# Antibody Fv variants against bacterial ThiS

The starting design was an antibody Fv seated over the C-terminal end of ThiS, a bacterial thiamine biosynthesis protein. All structures and binding outcomes here were computed, and none came from an assay.

Target: MTPETSIDIQLNGKRQSFGAGHTVTTLLEALELHPGMVVVELNREILNRENYDAIKVVQDDMIELVHFVGGG

Starting design: VH: QVQLVQSGAEVKKPGASVKVSCKASGYTFTDANIHWVRQAPGQGLEWMGYIVPADGDTNYHQNFKDRVTMTRDTSISTAYMELSRLRSDDTAVYYCARWKVRSPDEEDDEPWGQGTTVTVSS VL: DIVMSQSPSSLSASVGDRVTITCKSSQSLYNKVFEKNLLAWYQQKPGKSPKLLIYWADTLDSGVPDRFSGSGSGTDFTLTISSLQPEDFATYYCQQDKKGFTFGQGTKLEIK

Co-folded model of the target and the binder:
């Protein structure tokens, strides 16, 4: 038997549930977003992209995602 | 005023490599991604890839993945695109372009470079 | 890749005409986090680099004349020029950035 654990986070002002164990990178993939397409603010701190693979998303995290727009 | 200024035109033989530079000014270089887009004569726009200047991370289109290298030098606010093993159908204008978070108050003059013509002929 | 198809490939119109250009994607461009369709429209005049007109399908970029507008959702999008001006002679491209980046093949607008 494998226990399933979920977390609830605030994502762009809305609470949502995800499976536990996501990194920032895998969370972005689940949201259909490429890491190079967004700025990630985690708990009011802008994250360095090189850490996206290592930083775990945990219960009650506050994440703001801002999309880059091209050409201007 | 945002400005991207590219290096000058290049004429190359098949099999050679070309490296195009793109110098950014008017904004903090590490705040926005730099994309490379090319356009063959009489053809549409073709996306090649991007680089994240803050950490140097890249994402390449599958068609270029084995021949393109994108780099940057943050000390001189300059991005580079190198395309190797050139062939005649690589003849095109190569553009760099800034991709950033949009702000309603931001004034942008030239968020695309002027283009660099690369001609590949035997 | 998400394939972007534009129509028509070219058209001619007179100054003052209302012009509509369409763009279809092979997959939905809607992203539920941003609640936006990740589609942009660009204008390119001969010998010049492209210029962004519209992003998120319907948001006009700063400094772009309000005769330009974008609409649509999901897979079907339109660019409209409500009263064509002589300076609008150009090629127009749609572009998606939901999965990678791809441009439509372009629509050449010729003014009669």
């Amino acid at each position: 038997m494998t226990p399933e654990t979920s977390i609830d986070i605030q994502l762009n002002g809305k609470r949502q549930s995800f499976g536990a164990g996501h990194t920032v990178t895998t969370l972005l993939e689940a949201l259909e977003l490429h890491p190079g397409m967004v700025v990630v603010e985690l708990n009011r701190e802008i994250l360095n992209r090189e850490n996206y693979d290592a930083i775990k998303v945990v219960q009650d995290d506050m994440i703001e995602l801002v999309h880059f727009v091209g050409g201007g | 005023q945002v400005q991207l200024v590219q290096s000058g035109a290049e004429v190359k033989k098949p099999g050679a490599s070309v490296k195009v530079s793109c110098k950014a000014s008017g904004y903090t270089f590490t705040d926005a991604n730099i994309h490379w887009v090319r356009q063959a004569p009489g053809q549409g726009l073709e996306w090649m890839g991007y680089i994240v200047p803050a950490d140097g991370d890249t994402n390449y289109h599958q068609n270029f993945k084995d021949r393109v290298t994108m780099t940057r030098d943050t000390s001189i606010s300059t991005a580079y695109m190198e395309l190797s093993r050139l062939r005649s159908d690589d003849t095109a204008v190569y553009y760099c372009a800034r991709w950033k978070v949009r702000s309603p108050d931001e004034e942008d003059d030239e968020p695309w470079g002027q283009g660099t013509t690369v001609t590949v002929s035997s | 890749d998400i394939v972007m198809s534009q129509s028509p490939s070219s058209l001619s119109a007179s100054v003052g005409d209302r012009v509509t250009i369409t763009c279809k994607s092979s997959q939905s461009l809607y992203n539920k986090v941003f609640e936006k369709n990740l589609l942009a429209w660009y204008q390119q005049k001969p010998g010049k680099s492209p210029k962004l007109l519209i992003y998120w399908a319907d948001t006009l970029d700063s400094g772009v004349p309000d005769r330009f507008s974008g609409s649509g959702s999901g897979t079907d999008f339109t660019l409209t020029i409500s009263s064509l001006q002589p300076e609008d002679f150009a090629t127009y491209y749609c572009q998606q950035d939901k999965k990678g980046f791809t441009f439509g093949q372009g629509t050449k607008l010729e003014i009669k």

H: and L: mark heavy- and light-chain residues, and target residues carry no prefix. Numbering is sequential along each chain.

CDR-H3 ran along the target's tail, F68 to G72, with H:R98 and H:K100 making backbone hydrogen bonds and H:W99 lying against F68, V69 and G70. CDR-L1 covered the neighbouring surface around L31, L33 and L65, while L:E35 formed a salt bridge with K14. Each variant was compared with the baseline, the best design up to that point.

## Variant 1

H:D55->L/L:F34->R replaced an aspartate grazing R49 and E50 and a phenylalanine nestled against L33, V38, L65, V66 and H67. Modelled binding moved sharply downward. No reliable pose emerged, possibly because arginine brought charge into a largely hydrophobic patch.

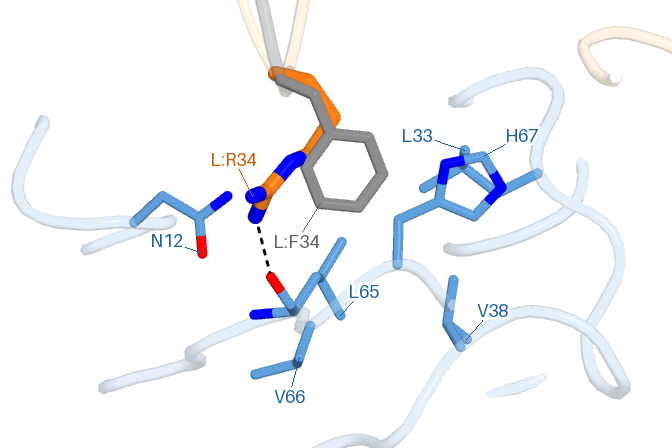
L:F34->R near L33, L65 and H67, with the old side chain gray, the new one orange and target residues blue. Only one of the repeated predictions is pictured each time, with dashes for its possible hydrogen bonds; the text goes by what most predictions agree on, which may be fewer bonds.

## Variant 2

H:D55->W/H:K100->Y changed the same aspartate and a lysine touching V69 and G72. Predicted affinity was roughly maintained. Tryptophan reached N48, R49 and E50, while tyrosine lost G72 but kept the V69 backbone bond, which needs no particular side chain.

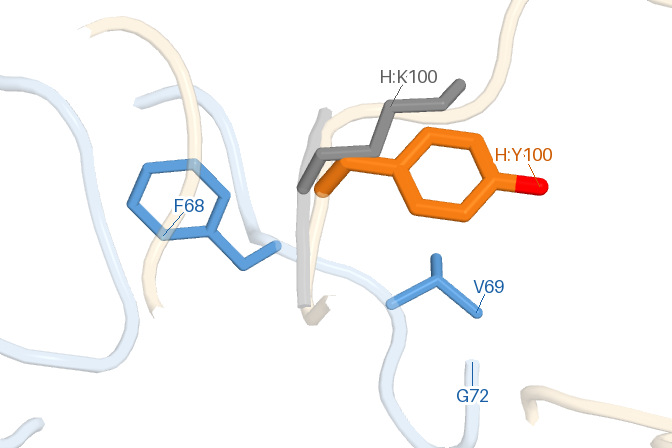
H:K100->Y beside F68, V69 and G72.

## Variant 3

H:K100->A/H:V101->P altered that lysine and a valine resting on V39, V66 and F68. Binding was predicted to improve, and this became the baseline. Alanine kept the V69 bond, and proline retained V39 and F68. Proline may have stiffened the loop in its bound shape, though neither substitution was tested alone.

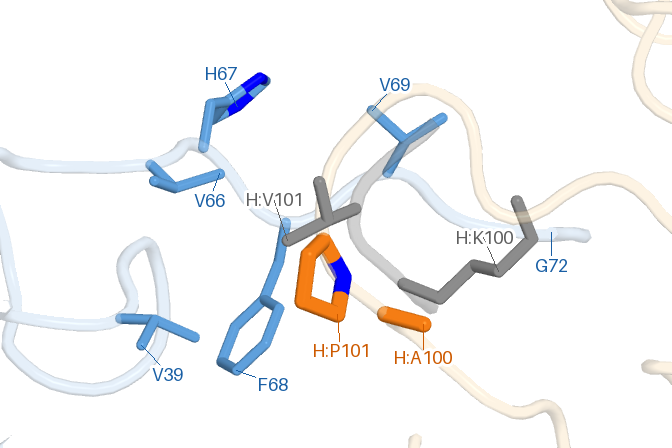
H:V101->P and H:K100->A with V39, V66, F68 and V69.

## Variant 4

H:D31->M/L:F34->H replaced an aspartate brushing F68 and the phenylalanine on the hydrophobic patch. The computed hold was much looser. Histidine kept only L65 and H67, suggesting that its polar ring suited the patch poorly.

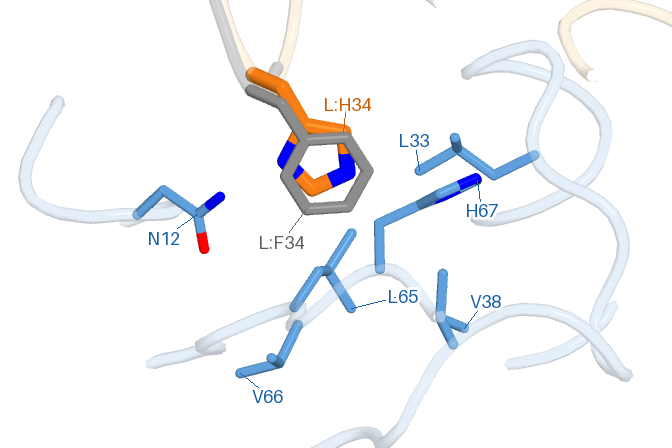
L:F34->H among L33, V38, L65, V66 and H67.

## Variant 5

L:F34->I/L:Y55->T changed that phenylalanine and a framework tyrosine against V69. Modelled binding moved neither clearly up nor down. Isoleucine held L33, L65 and H67, while threonine scarcely reached V69. The patch apparently accepted a nonpolar side chain without a ring.

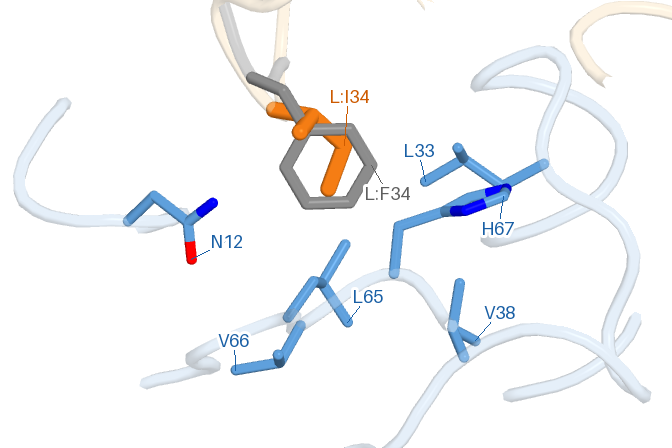
L:F34->I beside L33, L65 and H67.

## Variant 6

L:V33->L/L:F34->L replaced a valine touching L31 and L33, along with the adjacent phenylalanine. Predicted affinity decreased. L:L33 spread across L11, L31 and L65, while L:L34 held only L33 and H67. L:W56 and L:D97 lost hydrogen bonds to H67, perhaps because the loop had been displaced.

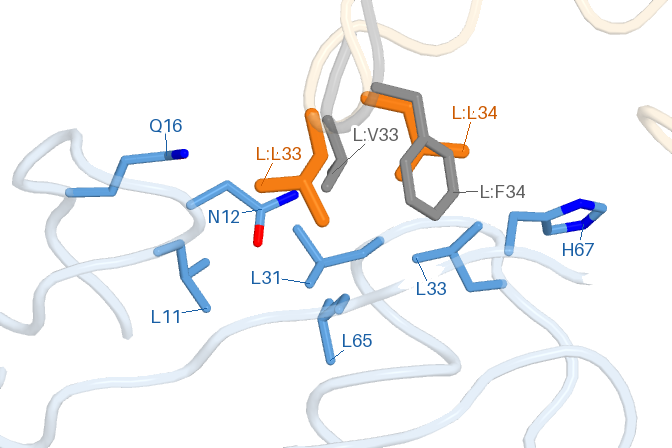
L:F34->L and L:V33->L with L11, L31, L33, L65 and H67.

## Variant 7

H:A100->L/H:P101->H changed the alanine bonded to V69 and the proline against V39 and F68. Binding was predicted to weaken greatly. The backbone bond survived, but histidine traded V39 for V66. A larger, polar ring probably fitted this hydrophobic site badly, although leucine may have contributed.

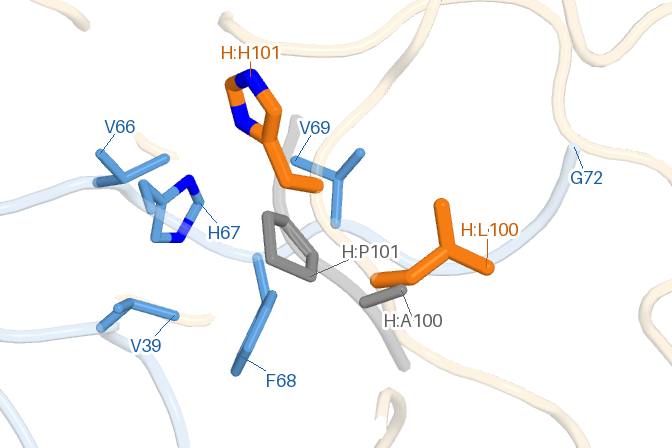
H:P101->H and H:A100->L with V39, V66, F68 and V69.

## Variant 8

H:N59->P/H:P104->R replaced an asparagine hydrogen-bonded to target H34 and a proline without lasting contact. The computed hold was essentially neither tighter nor looser. Neither new residue engaged the target, so the asparagine's bond appeared dispensable.

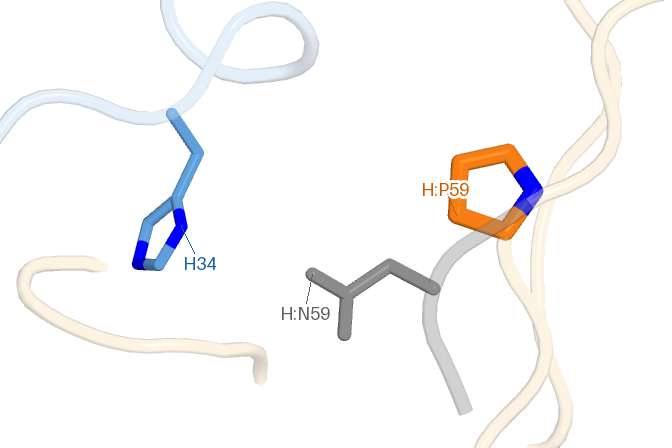
H:N59->P beside target H34.

## Variant 9

L:V33->A/L:F34->L revisited the valine on L31 and L33 and the phenylalanine on the patch. Modelled binding moved upward, and both substitutions were carried forward. Alanine touched L31, and leucine covered L33, L65 and H67. Elsewhere, H:H35, H:Y50 and H:W99 gathered around M37.

Only light-chain position 33 distinguished this from variant 6, so alanine was favored over leucine there. Its small size plausibly let the neighbouring L:L34 settle onto L65.

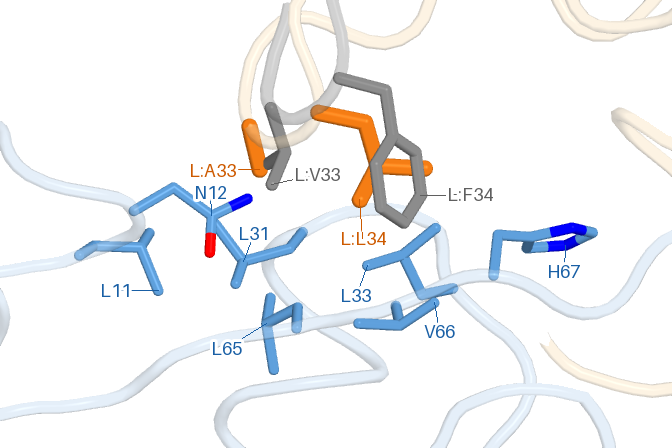
L:F34->L and L:V33->A with L31, L33, L65 and H67.

## Variant 10

H:A100->L/H:P101->W changed the alanine at V69 and the proline, now touching V39, V66 and F68. Predicted affinity decreased steeply. Leucine kept the backbone bond, but tryptophan lost V39, as histidine had, suggesting limited room. Both variants included H:A100->L, however, so its share remained unresolved.

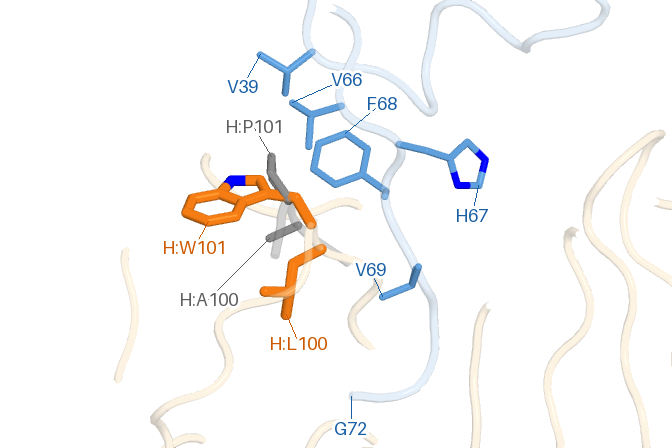
H:P101->W and H:A100->L with V39, V66, F68 and V69.

## Variant 11

H:H35->W/H:A100->M replaced the histidine against M37 and the alanine bonded to V69. Binding was predicted to weaken. Tryptophan made no lasting contact, and methionine merely grazed F68 and V69, without the backbone bond. Since tyrosine had kept that bond earlier, bulk at H:100 alone seemed an unlikely explanation.

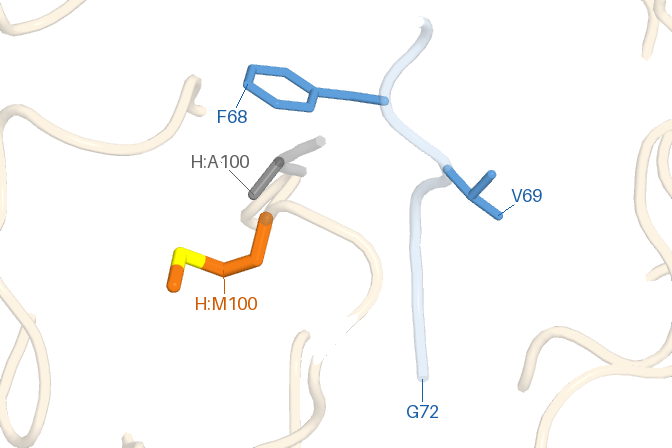
H:A100->M beside F68, V69 and G72.

## Variant 12

H:A100->S/L:K36->L changed the same alanine and a lysine with no stable target partner. The computed hold stayed about as tight. Serine preserved the V69 bond and leucine remained disengaged, consistent with a mild change at the interface.

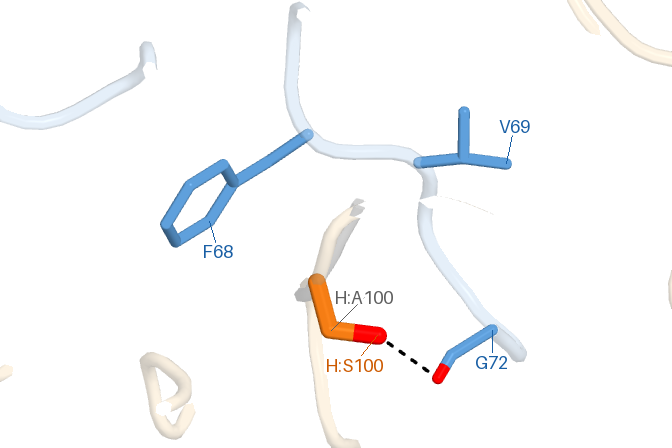
H:A100->S beside F68, V69 and G72.

## Variant 13

H:Y50->I/H:P111->V replaced a tyrosine that hydrogen-bonded to target H34 and leaned on M37, plus a proline against G71. Modelled binding moved far downward, leaving no trustworthy pose. Isoleucine lacks tyrosine's ring and hydroxyl, and valine lacks proline's backbone restraint, so either substitution could have been responsible.

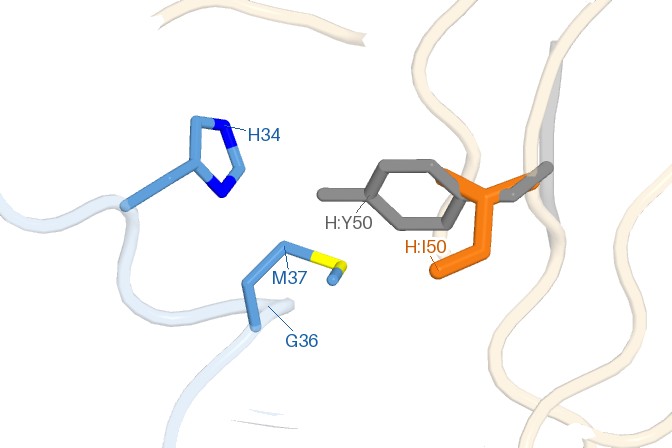
H:Y50->I laid onto the earlier design's pose, near target H34, G36 and M37.

## Variant 14

H:A100->S/L:N31->Q changed the alanine at V69 and an asparagine that bonded to the L31 backbone and touched L33. Predicted affinity was broadly maintained. Both replacements kept those contacts, glutamine presumably because it offered the same amide group.

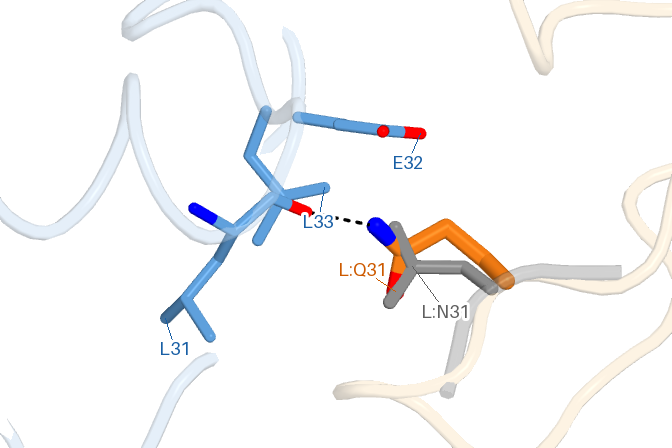
L:N31->Q beside L31, E32 and L33.

## Variant 15

H:R102->P/L:K98->R replaced an arginine that lay against V69 and G72 and bonded to the G71 and G72 backbone, plus a lysine salt-bridged to E32. Binding was predicted to improve, making this the baseline.

Proline kept only V69, while L:R98 retained the salt bridge and added packing against E32. H:E106 reached G72, and L:Y42 hydrogen-bonded to the G70 backbone. A stiffer CDR-H3, arginine's broader contact with E32, or both could explain the gain.

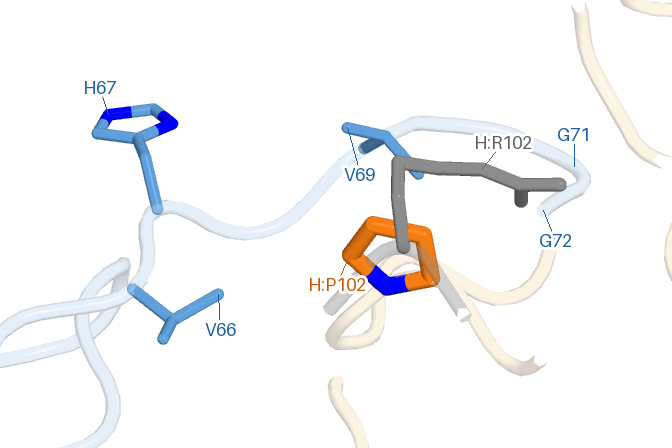
H:R102->P beside V69, G71 and G72.

## Variant 16

H:H35->Q/L:A33->M changed the histidine on M37 and the alanine on L31. Predicted affinity decreased. Glutamine let go of M37, while methionine extended over L11, Q16 and L31. This echoed variants 11 and 6, suggesting a cost from losing the histidine, enlarging L:33, or both.

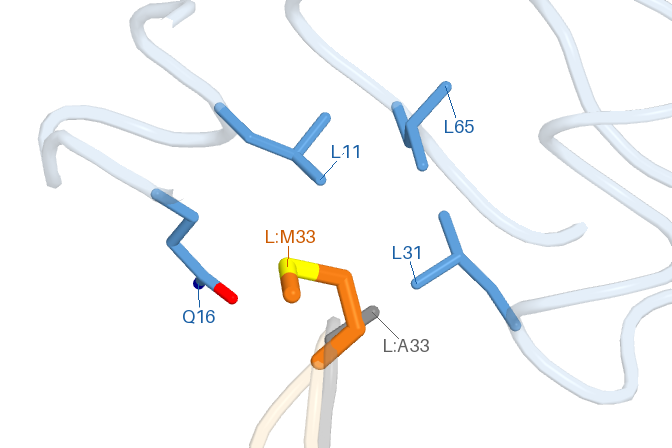
L:A33->M among L11, Q16, L31 and L65.

## Variant 17

H:D57->E/L:L38->Y replaced an aspartate without persistent contact and a leucine against H67. The computed hold was much looser, even though glutamate formed a salt bridge with R49. Tyrosine touched L33 and H67, but L:N31 lost L33 and L:L34 lost H67, so the ring may have crowded out its neighbours.

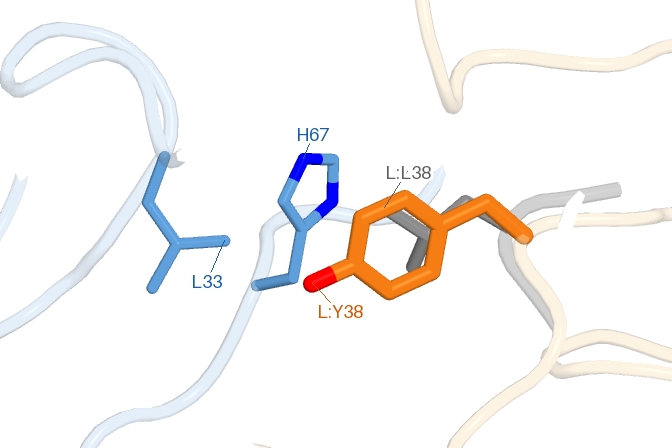
L:L38->Y beside L33 and H67.

## The final design and what the target favors

Variant 15 was the best overall, with predicted binding far better than the start. It carried H:K100->A/H:V101->P/H:R102->P and L:V33->A/L:F34->L/L:K98->R, and its interface was modelled with confidence.

Final design: VH: QVQLVQSGAEVKKPGASVKVSCKASGYTFTDANIHWVRQAPGQGLEWMGYIVPADGDTNYHQNFKDRVTMTRDTSISTAYMELSRLRSDDTAVYYCARWAPPSPDEEDDEPWGQGTTVTVSS VL: DIVMSQSPSSLSASVGDRVTITCKSSQSLYNKALEKNLLAWYQQKPGKSPKLLIYWADTLDSGVPDRFSGSGSGTDFTLTISSLQPEDFATYYCQQDRKGFTFGQGTKLEIK

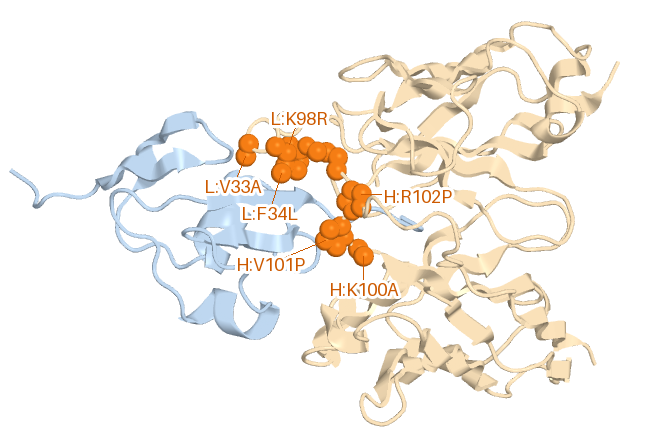
The final complex, with the target pale blue, the binder pale orange and side chains differing from the start as orange spheres.

The predictions favored a CDR-H3 that gripped the target's tail through backbone bonds from H:R98 and H:A100, with aromatic H:W99 alongside and compact prolines at H:101 and H:102. Alanine or serine served at H:100. Around M37, they favored keeping the rings of H:H35 and H:Y50, the latter also bonding to target H34.

On the light chain, they favored a small residue at L:33, a nonpolar one at L:34 and leucine at L:38. Complementary charges flanked this packing, with L:E35 facing K14 and L:R98 facing E32.

They disfavored variants with polar or charged residues at L:34, extra bulk at L:33, L:38 or H:101, or replacement of H:H35 or the H:Y50 and H:P111 pair. Because substitutions came in pairs, most single-position preferences remained inferences. Overall, a compact fit that preserved neighbouring contacts appeared to matter more than reaching additional target residues.